# A helical minibinder for the response regulator PhoB

The site on this PhoB protein, an OmpR-family phosphate regulon response regulator from the Patescibacteria group, poses a mixed chemical problem. Aliphatic side chains lie beside an acidic loop residue and a stretch of accessible backbone, so a binder must cover a nonpolar surface while accommodating the polar groups around it.

Target sequence: MTDTRFILVAEDDPVLKNLLGHTFAGKYQTLYASNGQEALDLFEANKPAAVLLDLMMPGVDGFAVIEGIRKRTDEYKGVPIIVVSNLGQQKDIDRAKTLGANEYLVKAEVSVEEIVAKIESVLQGTTPAV

Starting binder, 87 residues: HHHHHRRRSEEEEEEEEEEEQRVLEEAMEFLMKEFHRFMRHHDHDDEEIDRIINVIKLVLNSFKDEMDEYERELLERMAEFLERRRR

A model of the two together, with the target as the first chain:
Amino acid sequence: MTDTRFILVAEDDPVLKNLLGHTFAGKYQTLYASNGQEALDLFEANKPAAVLLDLMMPGVDGFAVIEGIRKRTDEYKGVPIIVVSNLGQQKDIDRAKTLGANEYLVKAEVSVEEIVAKIESVLQGTTPAV
Amino acid sequence: HHHHHRRRSEEEEEEEEEEEQRVLEEAMEFLMKEFHRFMRHHDHDDEEIDRIINVIKLVLNSFKDEMDEYERELLERMAEFLERRRR
């Protein structure tokens, strides 16, 4: 059964986008942003149920995306944000979490299945209206 | 739910394995294209190197059961090459 909620995937790497597209197919509707500004624009237009975010995209960086979402004054300021990033240093993890990321996954340390499992976990806390 | 996971049909398992193999082959094709693009450009930095390495490792982690020895060794050699370049 396909969930009607959108997952915003802010990722510009074509390999990861392809892997996520395959894994989400038939399960979730996805929006892809290839840079931080596009991520913020798609967020505003579509109000996704979760955000999967790469910190190192061209243009507006991923930390600014987290901050922009968390500074909202509406109910969407609390959207689950899962960071999936090349950056594995504790300082980057701490910064992302301080700005409001719910989870931080290092790409080299996880599988696509683990990324999807994390998204499914956060979506189980928010059930779409009938 | 009559489908207990005790036994899926062999056709369903074969179709899933074929799809996973196709996804792996697509991932390999994209990585080879990114790697060749990286090798053709002389103005690269550590961030680009790290990005490619991280995606190679993600693929290695994601397709352990689907990947043959040649594919695994190819990806490992690519990652090793890039790691030396960063050092």

All structures and outcomes here are computed, and none is measured. Each design adds mutations to the reference, the best binder so far, which is initially the starting sequence. Mutated positions always belong to the binder.

1. The L31I/N54D variant's affinity probably sinks far below that of the reference. Asn54, in the binder's second helix, rests against target Asn86, Lys107 and Ala108 and hydrogen-bonds to the Ala108 backbone. Asp54 loses Ala108, while Ile31, in the first helix, only grazes target Val15. Binder Arg51 gains polar contacts with target Asp12 and Met56, evidently too little to compensate. Either mutation could be responsible.

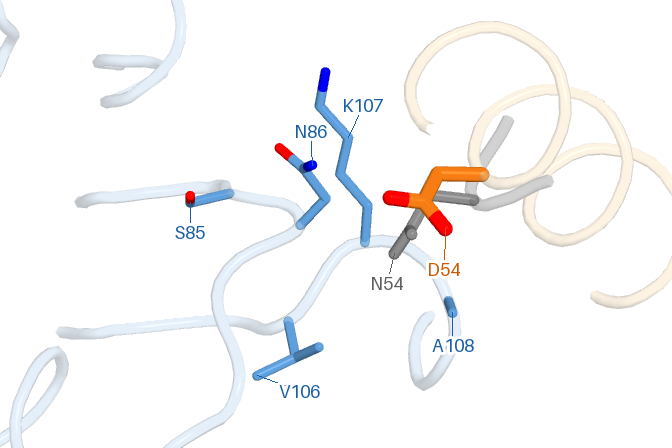
N54D near target Asn86, Lys107 and Ala108, with the old side chain gray, the new one orange and target residues blue. Only one of the repeated predictions is pictured each time, with dashes for its possible hydrogen bonds; the discussion ignores those that don't recur across predictions.

2. Against the reference, E34D/L58R likely loses heavily on binding, and no reliable complex emerges. Glu34 has no stable partner, but Leu58 nestles among target Leu16, Val110, Ser111 and Val112. The cost of burying a long, charged arginine in this largely nonpolar patch is the likelier cause.

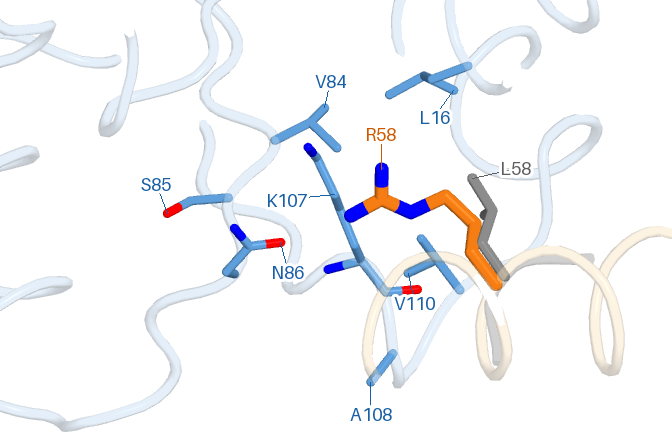
L58R superimposed on the reference pose, near target Leu16, Ala108 and Val110.

3. With V55I/S62T in place, the binder is predicted to outperform the reference, and it becomes the new one. Ile55 keeps valine's contact with target Val15 and also reaches Asp13. Thr62, like serine, lies against target Val112 and hydrogen-bonds to its backbone. Each mutation adds one carbon to the second helix, plausibly tightening the fit, though their contributions cannot be separated.

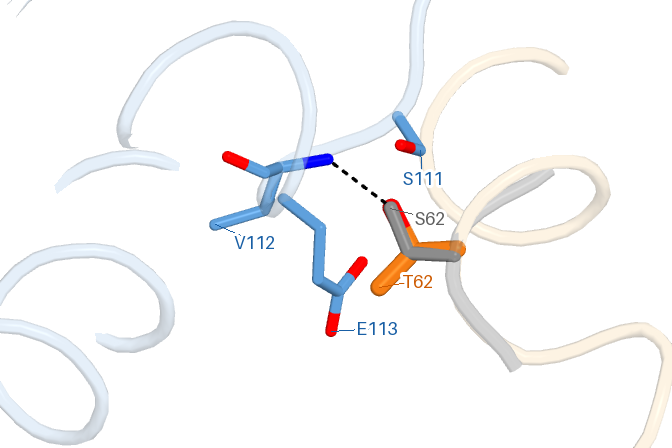
S62T beside target Ser111, Val112 and Glu113.

4. The E19R/E47L variant's affinity probably stays level with the reference, which stands. Arg19 leans on target His22 where glutamate forms a hydrogen bond, and Leu47 meets target Met56 more lightly than Glu47 does. Neither acidic group seems essential.

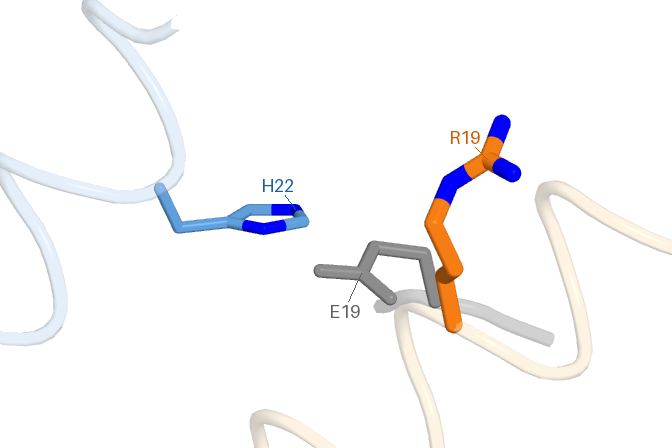
E19R beside target His22.

5. Against the reference, V23T/F30Q likely ties on binding and is not retained. Thr23, similar in shape to valine, still contacts target His22. Gln30 preserves phenylalanine's contact with target Val15 and adds Pro14, suggesting that this first-helix position needs no aromatic ring.

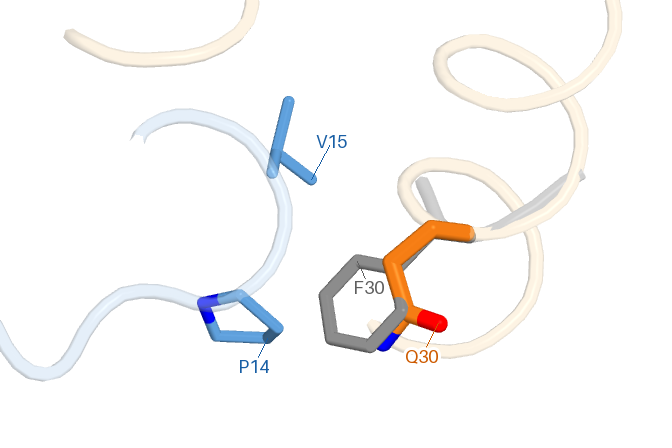
F30Q beside target Pro14 and Val15.

6. With R51K/N54S in place, the binder is expected to match the reference, which stands. Lys51 exchanges arginine's salt bridge to target Asp13 for a hydrogen bond to the target Met56 backbone. Binder Glu34 now lies near the like-charged Asp13, and binder Glu19 loses its hydrogen bond to target His22. Ser54 gives up target Ala108, so the loss of that contact alone probably does not explain design 1.

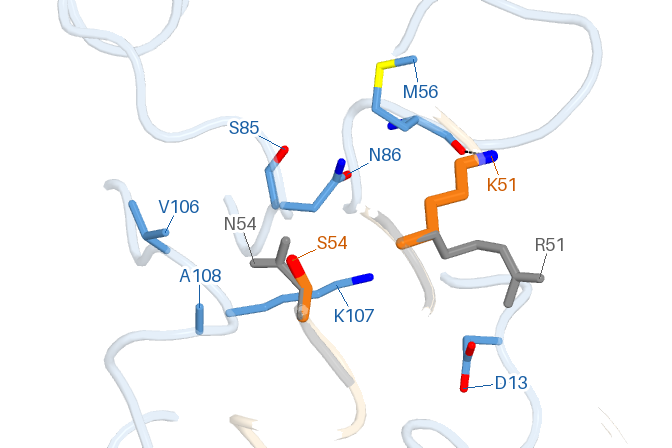
R51K/N54S near target Asp13, Met56, Asn86 and Ala108.

7. The E34Q/R51K variant's affinity probably remains level with the reference, and neither mutation is kept. Neutral Gln34 hydrogen-bonds to target Asp13, whereas Glu34 has no lasting contact. Lys51 loses the salt bridge to that aspartate and only brushes target Met56 and Asn86. The gain and loss may cancel.

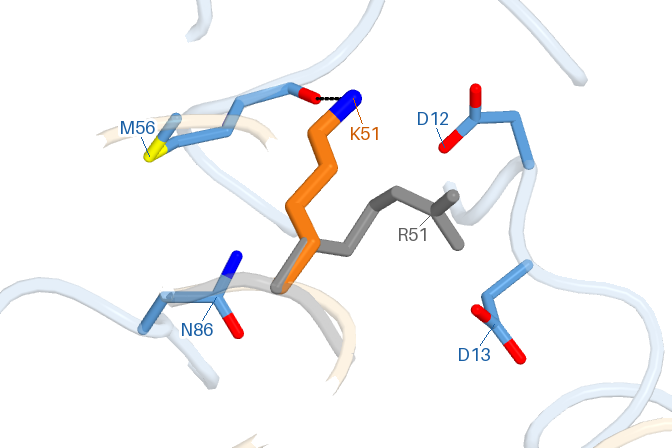
R51K near target Asp12, Asp13, Met56 and Asn86.

8. Against the reference, V23M/N54S likely ties on binding and is set aside. The longer Met23 reaches target Leu19 as well as His22. Ser54 holds target Asn86 and Lys107 but again releases Ala108, at no apparent net cost.

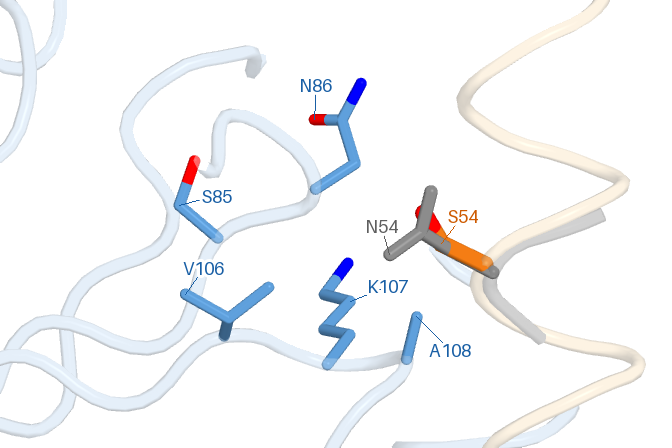
N54S near target Asn86, Lys107 and Ala108.

9. With E26L/N61D in place, the binder is predicted to underperform the reference badly, with no dependable binding geometry. Leucine cannot reproduce the hydrogen bond from Glu26 to target Asn18. Asn61 bonds to the backbone of target Ala108 and Val110, and aspartate lacks its amide's ability to donate to backbone carbonyls. Either loss could account for the result.

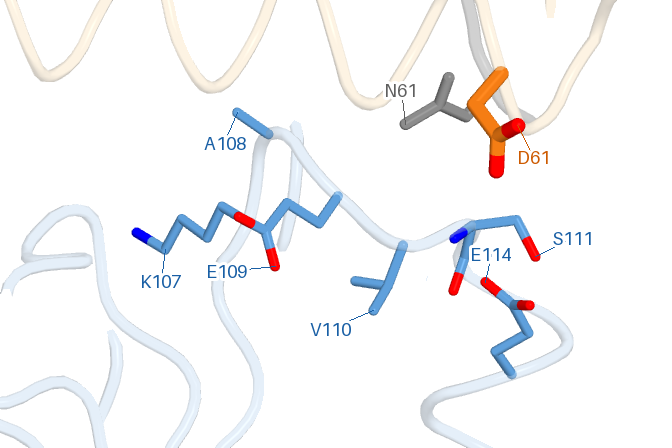
N61D overlaid on the reference pose, near target Ala108, Val110 and Ser111.

10. The L31R/I55K variant's affinity probably falls far below the reference, and its placement on the target is uncertain. Lys55 puts a charge where isoleucine covers target Val15 and adjoins Asp13. Leu31 has no persistent target contact, so any harm from arginine may be indirect, perhaps through the packing of the binder's own helices.

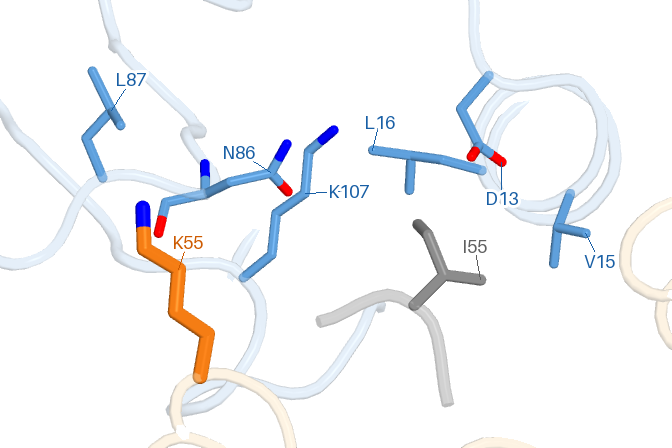
I55K superimposed on the reference pose, near target Asp13, Val15 and Leu16.

11. Against the reference, L31Q/L58V likely loses on binding by a wide margin, again without a credible complex. Valine is nonpolar but shorter than leucine and less suited to a helix, so it may underfill the patch around target Leu16, Val110 and Val112. Polar Gln31 could also contribute.

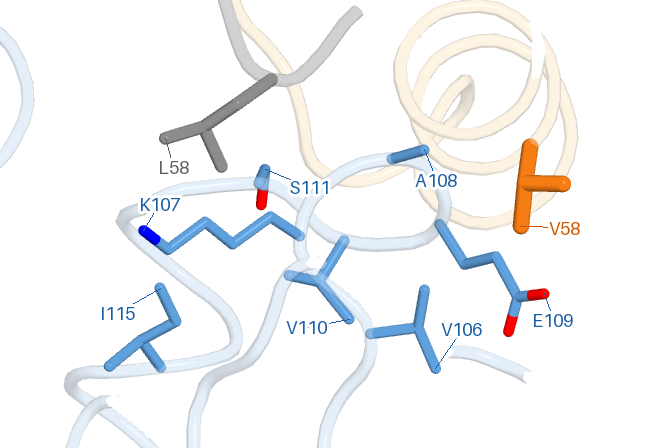
L58V overlaid on the reference pose, near target Val110, Ser111 and Ile115.

12. With F30L/E34Q in place, the binder is predicted to outperform the reference and replaces it. Leu30 keeps target Val15 and adds Asn18, Gln34 hydrogen-bonds to target Asp13, and binder Ala27 settles against target Leu19. The first helix appears to sit more snugly, although binder Glu19 and Arg51 lose their bonds to target His22 and Asp13, respectively. E34Q only ties when paired with R51K in design 7, so the credit stays with the present pair.

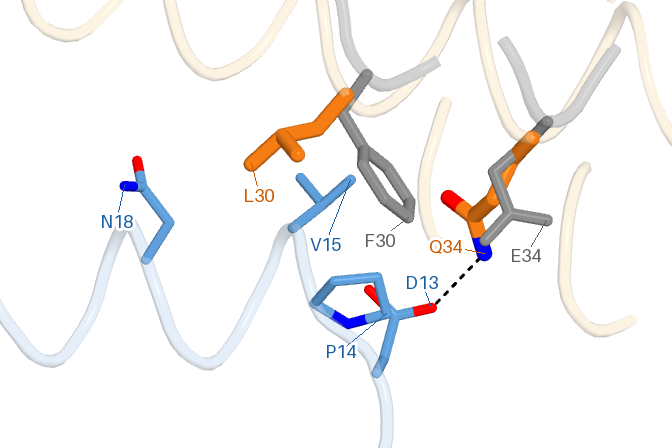
F30L/E34Q beside target Asp13, Pro14, Val15 and Asn18.

13. The N54S/I55K variant's affinity probably drops below the reference. Ser54 sheds target Ala108, a loss tolerated earlier, which points to Lys55. Lysine retains isoleucine's contacts and even forms a salt bridge with target Asp13, but this may not repay the cost of stripping water from a charge beside target Val15.

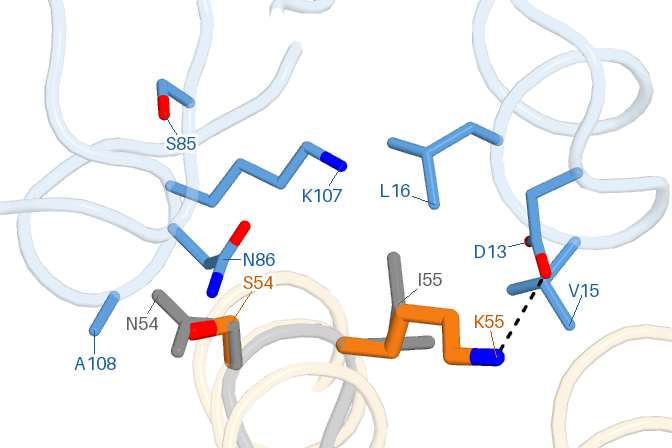
N54S/I55K near target Asp13, Val15, Asn86 and Ala108.

14. Against the reference, V23M/E73A likely ties on binding and is not adopted. Met23 contacts target His22 just as valine does, this time without reaching Leu19. Position 73, in the binder's third helix, has no regular target partner as either glutamate or alanine.

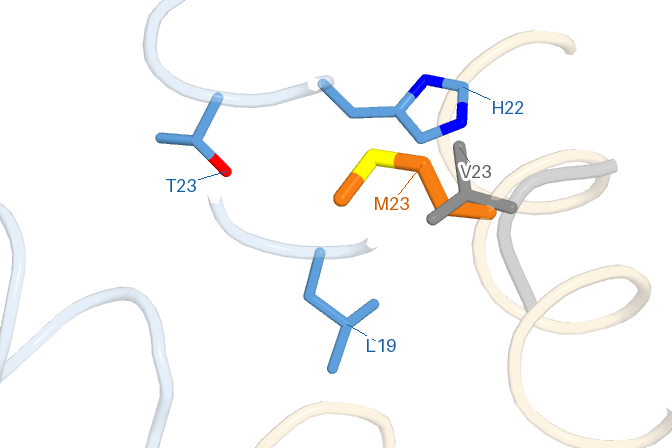
V23M near target Leu19, His22 and Thr23.

15. With A27F/V59K in place, the binder is expected to underperform the reference severely, and no convincing pose is found. Ala27 lies against target Leu19, where a phenyl ring may not fit. Val59 lightly touches target Val15 and Leu19, so lysine would bring charge to the same nonpolar surface. Crowding, charge burial or both could be at work.

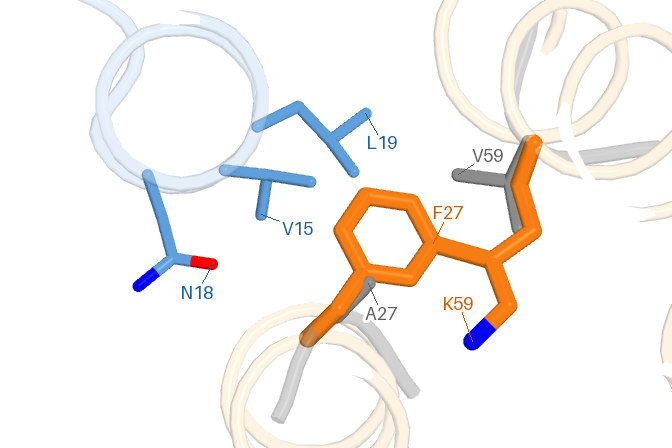
A27F/V59K superimposed on the reference pose, near target Val15, Asn18 and Leu19.

16. The L31Y/E47A variant's affinity probably sinks below the reference. Tyr31 skims target Val15 as leucine now does, so its contacts explain little. Ala47 trades glutamate's firmer contact with target Met56 for glancing ones with Met56 and Asn86. Since a weakened contact there is tolerated in design 4, position 31 is somewhat more suspect.

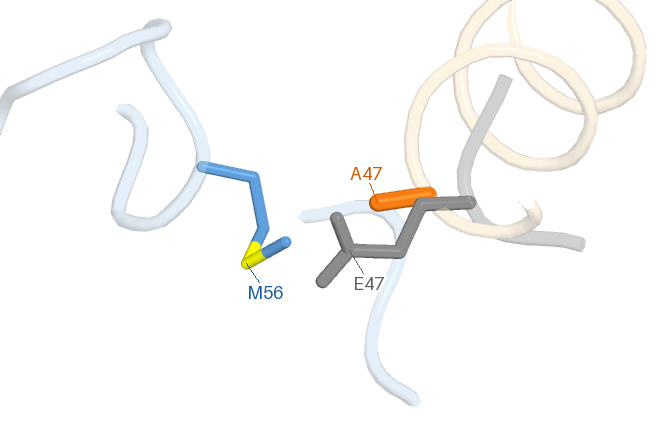
E47A beside target Met56.

17. Against the reference, H4K/N54S likely ties on binding and is not kept. Position 4, in a binder loop, makes no sustained target contact before or after. Ser54 keeps target Asn86 and Lys107 without Ala108, giving the clearest sign that asparagine's backbone hydrogen bond is dispensable.

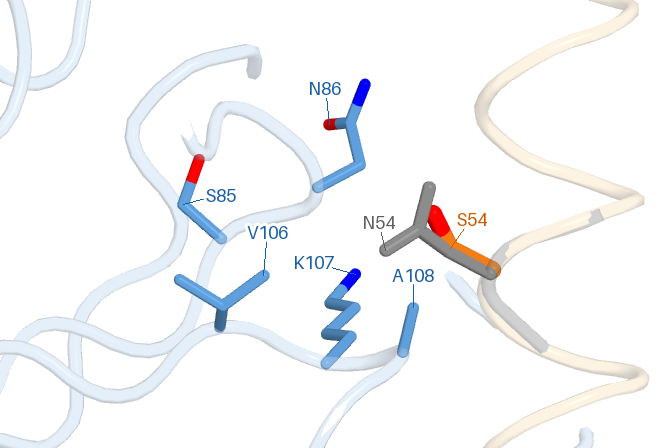
N54S beside target Asn86, Lys107 and Ala108.

18. With R51K/N54S in place, the binder is predicted to match the reference, which stands. Where Arg51 now only brushes target Met56 and Asn86, Lys51 rests on Met56 and hydrogen-bonds to its backbone. Ser54 retains only target Asn86, and the two changes may offset each other.

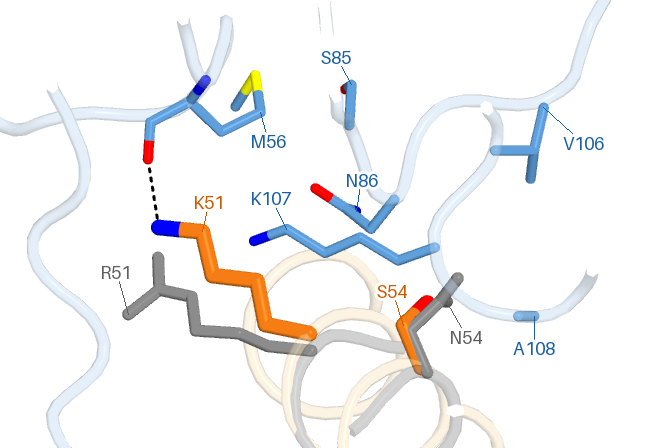
R51K/N54S near target Met56, Asn86, Lys107 and Ala108.

The best binder overall is design 12, which carries F30L/E34Q/V55I/S62T. Its modelled interface is well defined, and it is predicted to bind better than the starting sequence.

Final binder: HHHHHRRRSEEEEEEEEEEEQRVLEEAMELLMKQFHRFMRHHDHDDEEIDRIINIIKLVLNTFKDEMDEYERELLERMAEFLERRRR

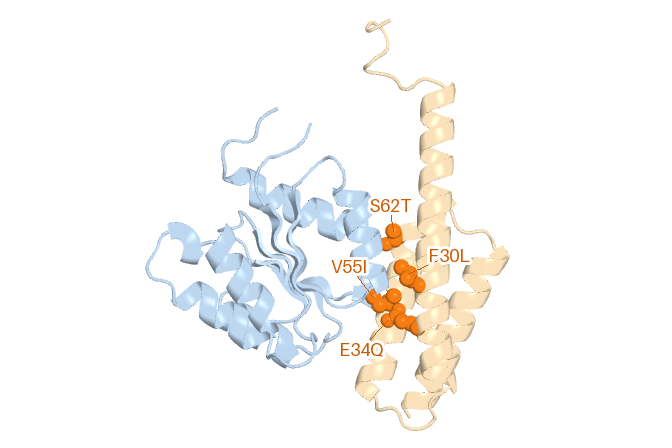
The final complex, with the target pale blue, the binder pale orange and side chains that differ from the start shown as orange spheres.

The predictions favor a closely fitted nonpolar center with mostly neutral hydrogen-bonding groups around it. On the binder's second helix, Leu58 fills the patch at target Leu16, Val110 and Val112, Ile55 covers target Val15, and Phe63 meets target Leu19. Binder Asn61 and Thr62 supply an amide and a hydroxyl to the target backbone between Ala108 and Val112. On the first helix, the favored arrangement has small Ala27 against target Leu19, aliphatic Leu30 against Val15, Glu26 bonded to Asn18 and His22, and neutral Gln34 bonded to Asp13.

Binder positions 19, 23 and 51 tolerate the alternatives tried, and position 54 accepts serine. The predictions disfavor positive charge at binder positions 55, 58 and 59, a shorter side chain at 58, bulk at 27, aspartate at 54 or 61, and leucine at 26. Binder Leu31 also seems best kept, since every design that replaces it fares worse despite its scant target contact. Because all mutations come in pairs, these preferences remain inferences about the individual positions.